# Designing a nanobody against a RidA family protein

The target is a RidA family protein from Actinomycetes.

Target sequence: MSMWHLDPSDRVSSPAFSEGTAIEGATRLVMVGGQNGTDADGRISGDLAAQTVQALRNVLSVLALGAATADDVLKLTVYLTADADPSTAFRAASEVWGSRRTAVTVLKVAGFARHEALVEIEAFAAVHTPERKATS

Starting nanobody, numbered sequentially rather than by an antibody scheme: EVQLVESGGGLVQPGGSLRLSCAASDYRGRGFTMGWYRQAPGKGREFVAAIGYRGSADYADSVKGRFTISRDNSKNTVYLQMNSLRAEDTAVYYCAAGNAFVPDSAYWGQGTQVTVSS

Predicted starting complex, target first:
Amino acid sequence: MSMWHLDPSDRVSSPAFSEGTAIEGATRLVMVGGQNGTDADGRISGDLAAQTVQALRNVLSVLALGAATADDVLKLTVYLTADADPSTAFRAASEVWGSRRTAVTVLKVAGFARHEALVEIEAFAAVHTPERKATS
Amino acid sequence: EVQLVESGGGLVQPGGSLRLSCAASDYRGRGFTMGWYRQAPGKGREFVAAIGYRGSADYADSVKGRFTISRDNSKNTVYLQMNSLRAEDTAVYYCAAGNAFVPDSAYWGQGTQVTVSS
Repeated sequence: MSMWHLDPSDRVSSPAFSEGTAIEGATRLVMVGGQNGTDADGRISGDLAAQTVQALRNVLSVLALGAATADDVLKLTVYLTADADPSTAFRAASEVWGSRRTAVTVLKVAGFARHEALVEIEAFAAVHTPERKATS
Repeated sequence: EVQLVESGGGLVQPGGSLRLSCAASDYRGRGFTMGWYRQAPGKGREFVAAIGYRGSADYADSVKGRFTISRDNSKNTVYLQMNSLRAEDTAVYYCAAGNAFVPDSAYWGQGTQVTVSS
């Protein structure tokens, strides 16, 4: 794997995320814009846990259009409404995301463009395809 | 206020095995990612393995194929099975619990010594 974790050895880390991620030789960058818990009909419904699961599934779907997977993600940014409980969102996220250690930013915000949204998630991924010489 | 208590460390010969345990109190179903870190004398603390609430596991490259992390949610306990131990595995092993969406909330145990020596 070409991605590695940037965790300073001189301070406390977390098993749930990395302080940073790095990649060498990426051949494709995939940026996923902010995803709400939007279903196929364009609706956002349910509580924070339900919206977080759907938002992450939407992130995975967009990654797939770029021929990337969750394993290619260098950075997640999670936006929550001020009253949202980050632990509830994380528990829900772990059902879709598993134990992947990526760089994470989590913010509390006053609100989203969609009134019903409790969470918004964006991602930055990079794919490493081994360099090869043309034979034709 | 999550408290983590490690056990199972000790002295073992190269090629041997040990099983570490980490009991968590006050877990309250928070869905923490649990993990193990280690620190050799004079070195920084390094990641060993992590396991998500639903059992998805991740490992440092230096331990893949030799170490296995598991959890028993009914006992609020995380285990590290260490096989094919080497001298470079000698360290204090720390249990940790974290939540990626609350980065400053990581909890740590006091550590258990593992010594691999002939």

Every structure and every effect on binding described here is a computer prediction, not a measurement.

## 1. Positions 52 and 58

Problem: What happens when the binder's CDR2 takes two mutations, Gly52 to Ser and Asp58 to Asn?

Solution: Computed binding goes up, and this candidate replaces the starting design as the running best. Gly52 only grazes the target's Ser99, whereas serine rests against both Gly98 and Ser99 in that loop. Position 58 trades a salt bridge with the target's Arg101 for hydrogen bonds to the backbone and side chain of Ser99. Small polar groups seem to suit this loop, though neither mutation is tested alone.

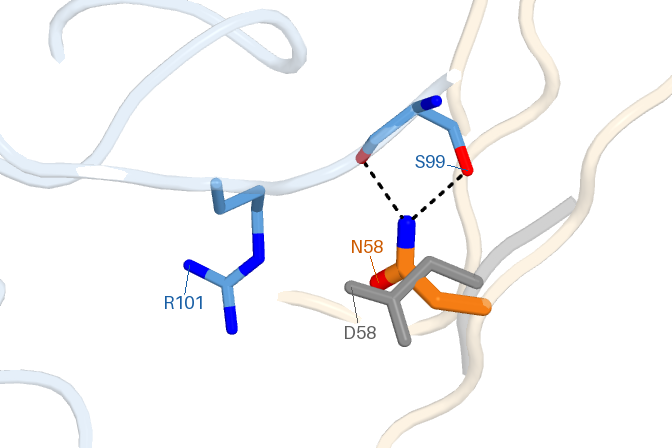
Asp58 to Asn, with the old side chain in gray, the new one in orange, and the target's Ser99 and Arg101 in blue. The close-ups each come from a single predicted structure, whose polar contacts are dashed; only those that persist from model to model count as bonds in the text.

## 2. Positions 52 and 99

Problem: How does the binder fare with Ser52 to Gly in CDR2 and Asn99 to Gly in CDR3?

Solution: It scores below the running best. Position 52 loses its close fit against the target's Gly98 and Ser99. The binder's Asn99 hydrogen-bonds to Ser87 and leans on Phe90 in a target helix, and glycine keeps only glancing contact. Removing either side chain could account for the drop.

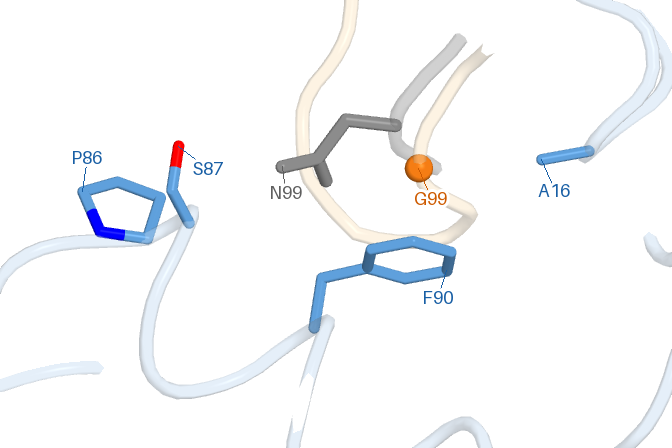
Asn99 to Gly beside the target's Ala16, Pro86, Ser87 and Phe90.

## 3. Positions 31 and 35

Problem: What follows from Gly31 to Ile and Gly35 to Ala, both in CDR1?

Solution: The calculation strongly disfavors the pair. Ile31 reaches the target's Arg91 and Ala35 its Pro15, which the glycines hardly meet. However, the binder's Thr33 loses Pro15, its Tyr37 loses a hydrogen bond to the backbone of target Ser14, and its Phe47 leaves target Arg101. The added bulk may nudge the binder out of position.

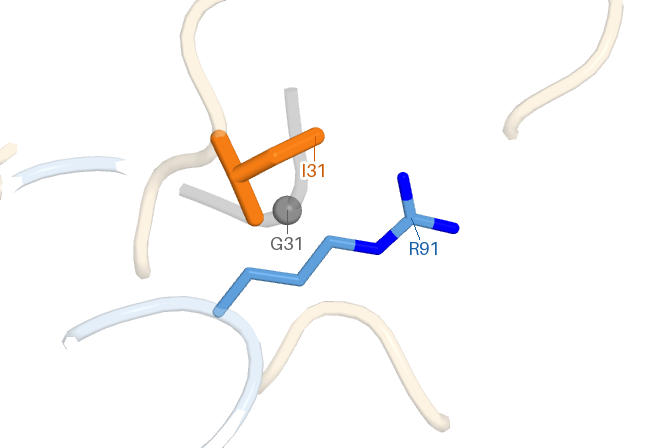
Gly31 to Ile next to the target's Arg91.

## 4. Positions 30, 33, 51 and 56

Problem: What is the effect of Arg30 to Tyr and Thr33 to Ile in CDR1, with Ile51 to Tyr and Ser56 to Gln in CDR2?

Solution: The candidate scores far below the running best. No reliable complex is predicted, so its contacts cannot explain why. In the running best, Thr33 lies against the target's Pro15 and Ala16, while Ser56 touches target Gly98 and hydrogen-bonds through its backbone to Ser99. Arg30 and Ile51 have little contact with the target. No single mutation can be blamed.

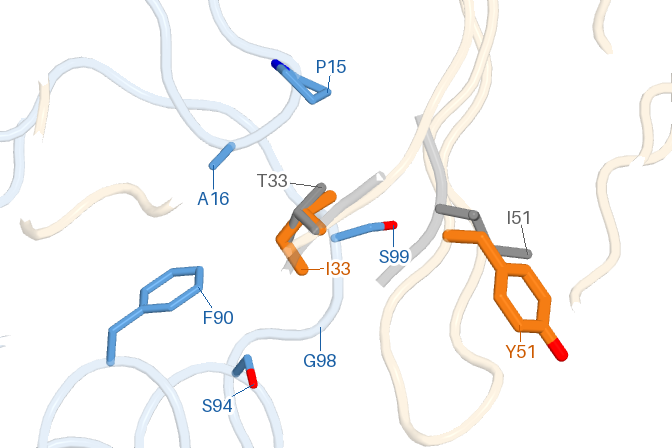
Thr33 to Ile and Ile51 to Tyr, with the target's Pro15, Ala16, Phe90 and Ser99.

## 5. Positions 35 and 101

Problem: What comes of Gly35 to Phe in CDR1 and Phe101 to Leu in CDR3?

Solution: Computed binding falls sharply. Phe101 sits in a hydrophobic patch formed by the target's Val78, Pro86, Ala89, Phe90, Ala93, Val104 and Val106, of which leucine reaches only Phe90 and Val104. Phe35 settles on the target's Pro15 and Ala16, but the binder's Thr33 loses both, and its Tyr37 shifts a hydrogen bond from the Ser14 backbone to that of Pro15. Both underfilling and crowding are plausible causes.

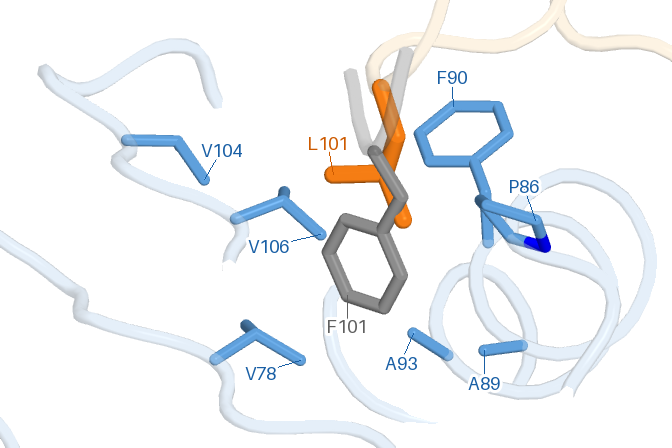
Phe101 to Leu among the target's Val78, Pro86, Ala89, Phe90, Ala93, Val104 and Val106.

## 6. Positions 56, 58, 100 and 104

Problem: How does the calculation treat Ser56 to Asp and Asn58 to Ser in CDR2, plus Ala100 to Pro and Asp104 to Gly in CDR3?

Solution: It disfavors them heavily and finds no dependable binding arrangement. Ser56 and Asn58 normally hold the target's Ser99, Ala100 touches its Ala16, Phe17 and Phe90, and Asp104 has no lasting contact. Proline and glycine might reshape CDR3, but the cause remains open.

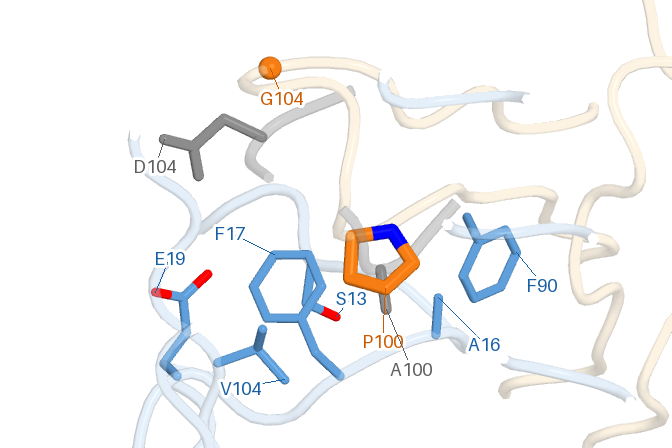
Ala100 to Pro and Asp104 to Gly, with the target's Ala16, Phe17, Phe90 and Val104.

## 7. Positions 32 and 101

Problem: What do Phe32 to Leu in CDR1 and Phe101 to Gln in CDR3 do?

Solution: They are expected to hurt a great deal, and the binder cannot be placed with confidence. Phe32 only brushes the target's Phe90, whereas Phe101 fills the hydrophobic patch. A polar amide is probably a poor substitute there, although Leu32 could also disturb the binder's own loop.

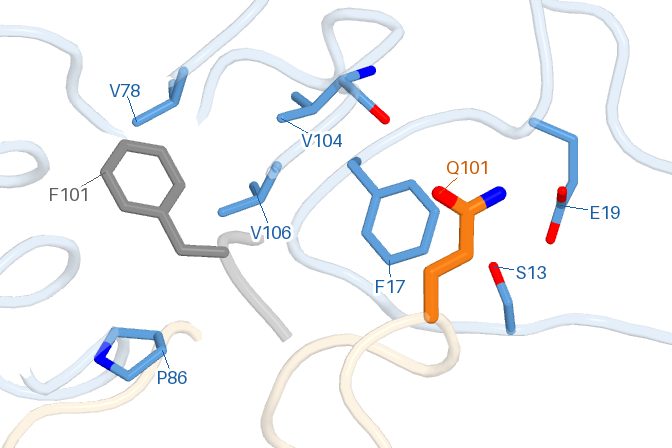
Phe101 to Gln, with the variant laid onto the earlier design's pose, and the target's Phe17, Val78, Pro86, Val104 and Val106.

## 8. Positions 32, 52, 57 and 100

Problem: Where does a candidate land with Phe32 to Trp, Ser52 to Leu, Ala57 to His and Ala100 to Tyr, spread over all three CDRs?

Solution: It underperforms by a wide margin in silico. Leu52 adds the target's Ser94, His57 makes a backbone hydrogen bond to its Ser99, and Tyr100 exchanges its Phe17 for Val104. Trp32 stays at the fringe. Meanwhile, the binder's Ser56 loses its bond to Ser99, and Phe101 loses Val104. The larger side chains may fit awkwardly, but the contacts do not explain so large a drop.

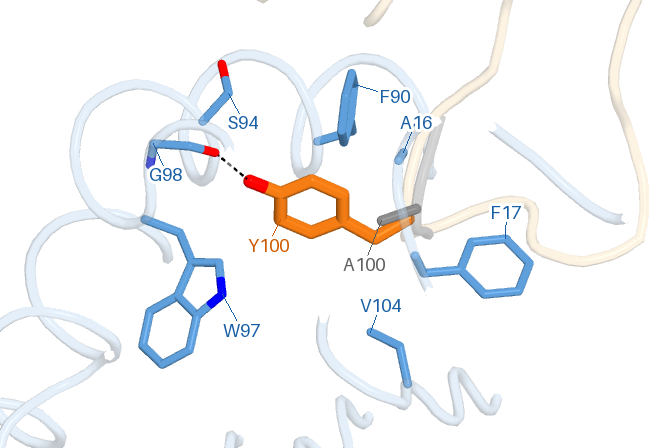
Ala100 to Tyr near the target's Ala16, Phe17, Phe90, Trp97 and Val104.

## 9. Positions 31, 100, 103 and 106

Problem: What results from Gly31 to Asp in CDR1, with Ala100 to Met, Pro103 to Lys and Ala106 to Thr in CDR3?

Solution: The candidate scores above the running best, and all four mutations carry forward. Asp31 forms a salt bridge with the target's Arg91. Met100 gives up target Phe17 but keeps Ala16 and Phe90 and extends to Trp97 and Val104, a nonpolar surface that plausibly suits its flexible chain.

Lys103 retains proline's contact with Phe17, touches Val104 and hydrogen-bonds to its backbone, while the binder's Phe101 lets go of Val104. Thr106 keeps the target's Ser14 and adds Val12. The gain belongs to the set as a whole.

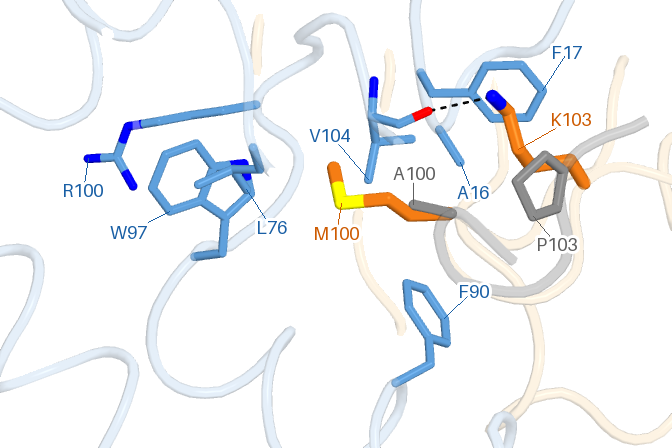
Ala100 to Met and Pro103 to Lys, with the target's Ala16, Phe17, Phe90, Trp97 and Val104.

## 10. Positions 32 and 33

Problem: How do Phe32 to Tyr and Thr33 to Ile, neighbors in CDR1, affect the prediction?

Solution: The calculation favors them, making this the running best. Ile33 keeps the target's Pro15 and Ala16 and also reaches its Phe90 and Ser99. Tyr32, like phenylalanine, only skims Phe90. The contacts point to isoleucine's larger nonpolar surface, though its effect is not isolated. Ile33 also appears in candidate 4, so that loss probably depends on the accompanying mutations or the earlier background.

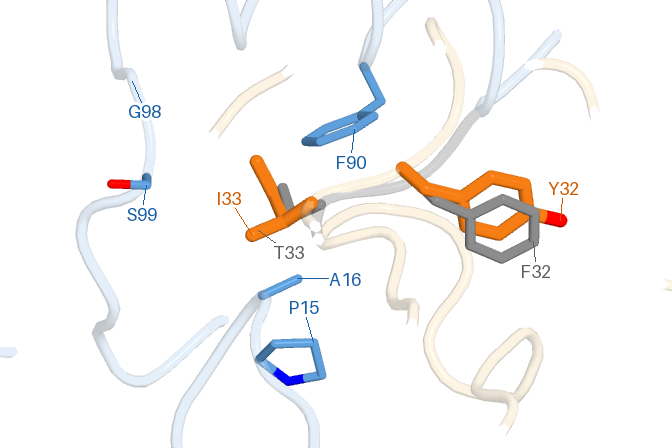
Thr33 to Ile and Phe32 to Tyr beside the target's Pro15, Ala16, Phe90, Gly98 and Ser99.

## 11. Positions 53 and 54

Problem: What if CDR2 carries Tyr53 to Arg and Arg54 to Gly?

Solution: Computed binding goes down. Arg54 lies against the target's Glu95 and forms a salt bridge with it, and glycine does neither. Tyr53 has no stable target contact, while Arg53 presses against the target's Arg91, which is also positive. The binder's Arg28 and Arg30 no longer sit against Arg91. The lost salt bridge is a likely cause.

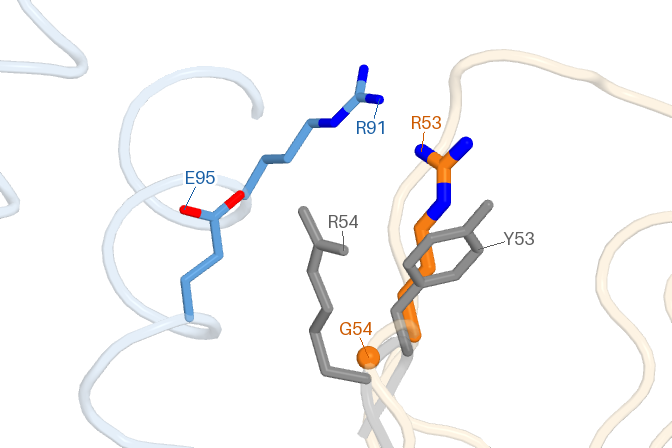
Tyr53 to Arg and Arg54 to Gly, with the target's Arg91 and Glu95.

## 12. Positions 30 and 53

Problem: How does Tyr53 to Arg do alongside Arg30 to Ser in CDR1?

Solution: This pair underperforms in silico. Arg53 now forms a salt bridge with the target's Glu95, but Ser30 lacks arginine's contact with target Arg91, and the binder's Ile33 loses target Ser99. A new charge pair evidently does not guarantee a better prediction.

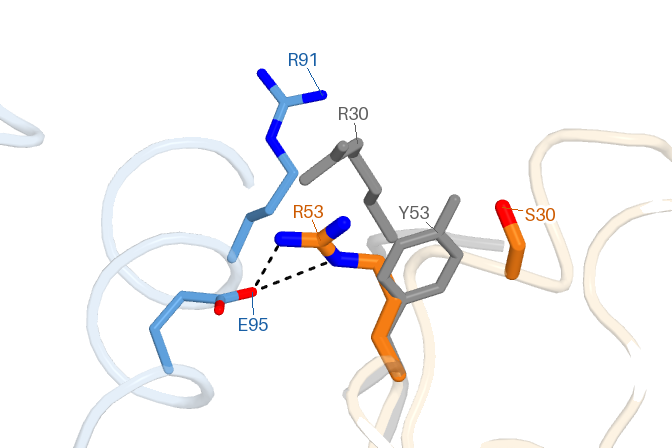
Arg30 to Ser and Tyr53 to Arg, with the old binder laid onto the new pose, near the target's Arg91 and Glu95.

## 13. Positions 50, 58, 101 and 106

Problem: What is predicted for Ala50 to Thr and Asn58 to Leu in CDR2, with Phe101 to Leu and Thr106 to Ser in CDR3?

Solution: The candidate scores far below the running best. Thr50 gains hydrogen bonds to the target's Ser99, while Leu58 forfeits them and rests on target Arg100. Leu101 misses Pro86 and Ala93 in the hydrophobic patch. Ser106 hydrogen-bonds to the target's Ser14 but leaves Val12, and the binder's framework residues Tyr37 and Phe47 also lose contacts. As in candidate 5, Leu101 is a suspect but does not come alone.

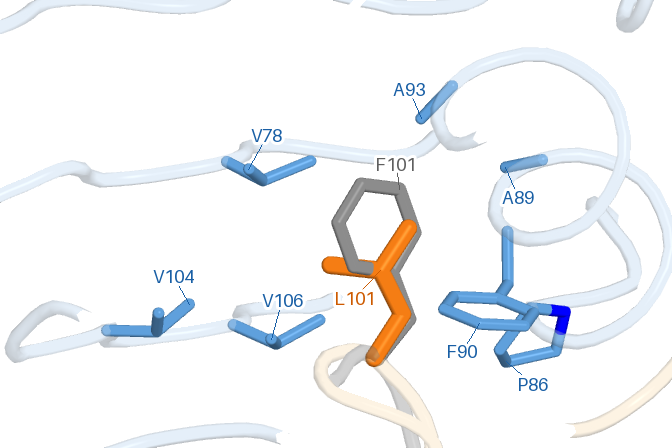
Phe101 to Leu with the target's Val78, Pro86, Ala89, Phe90, Ala93 and Val106.

## 14. Positions 53 and 105

Problem: What does Tyr53 to Arg do when paired with Ser105 to Glu in CDR3?

Solution: Computed binding is about unchanged, and the running best stays. Arg53 approaches the like charge of the target's Arg91 as the binder's Arg28 and Arg30 withdraw from it. Glu105 grazes target Ser87, where serine has no lasting contact, and the binder's Asn99 regains its hydrogen bond there.

Arg53 thus seems tolerable, which casts suspicion on Gly54 and Ser30 in candidates 11 and 12, unless Glu105 masks a cost. Yet Arg30 loses its contact here too, so that contact alone does not explain candidate 12.

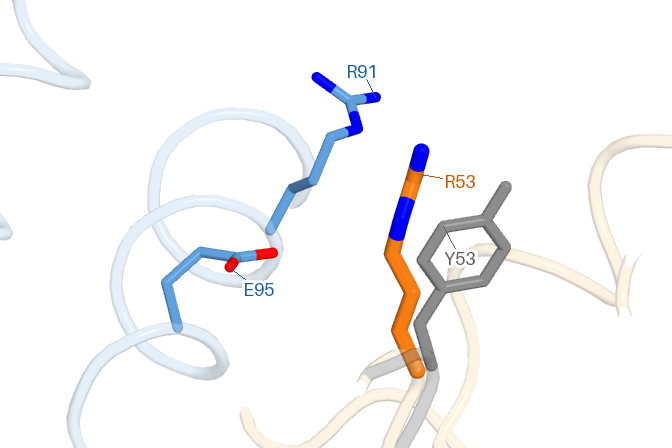
Tyr53 to Arg near the target's Arg91 and Glu95.

## 15. Positions 54, 58, 102 and 103

Problem: What happens with Arg54 to His and Asn58 to Asp in CDR2, plus Val102 to Thr and Lys103 to Val in CDR3?

Solution: The set is strongly disfavored by the calculation. His54 still touches the target's Glu95, but without the salt bridge. Asp58 holds target Ser99 through its own backbone in place of asparagine's hydrogen bonds. Thr102 keeps the target's Pro86, whereas Val103 loses both Phe17 and the bond to the Val104 backbone. These losses probably add up.

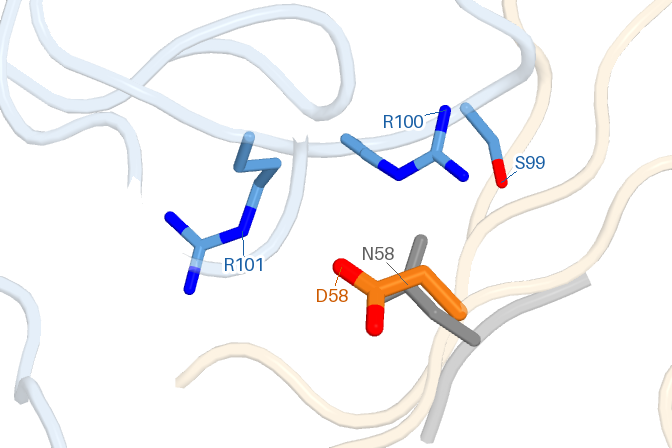
Asn58 to Asp beside the target's Ser99, Arg100 and Arg101.

## What this target wants from a binder

Candidate 10 is the best overall and scores far above the starting design. It carries Gly31 to Asp, Phe32 to Tyr, Thr33 to Ile, Gly52 to Ser, Asp58 to Asn, Ala100 to Met, Pro103 to Lys and Ala106 to Thr.

Final sequence: EVQLVESGGGLVQPGGSLRLSCAASDYRGRDYIMGWYRQAPGKGREFVAAISYRGSANYADSVKGRFTISRDNSKNTVYLQMNSLRAEDTAVYYCAAGNMFVKDSTYWGQGTQVTVSS

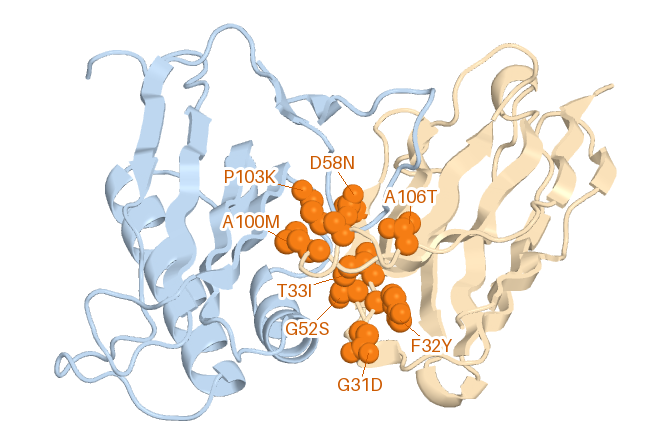
The whole final complex, with the target in pale blue, the binder in pale orange, and side chains that differ from the start as orange spheres.

Because every candidate combines mutations, preferences at single positions are inferences. The predictions favor a hydrophobic center around the target's Phe90, with the binder supplying an aromatic Phe101, a flexible Met100 and a branched Ile33.

Around that center, they favor matched polar groups. The binder's Asp31 and Arg54 pair with the target's Arg91 and Glu95, and its Lys103 bonds to the backbone of target Val104. Compact Ser52, Ser56 and Asn58 line the target's loop at Gly98 and Ser99. The binder's Tyr37, Thr106 and Trp108 cover the target's stretch from Val12 to Pro15, and its Phe47 meets target Arg101.

The predictions disfavor combinations that replace the binder's Phe101, enlarge its Gly35, remove its Arg54 or put bulky side chains at positions 52 and 56. They also favor preserving the existing fit, since several candidates gain new contacts, disturb established ones and score lower.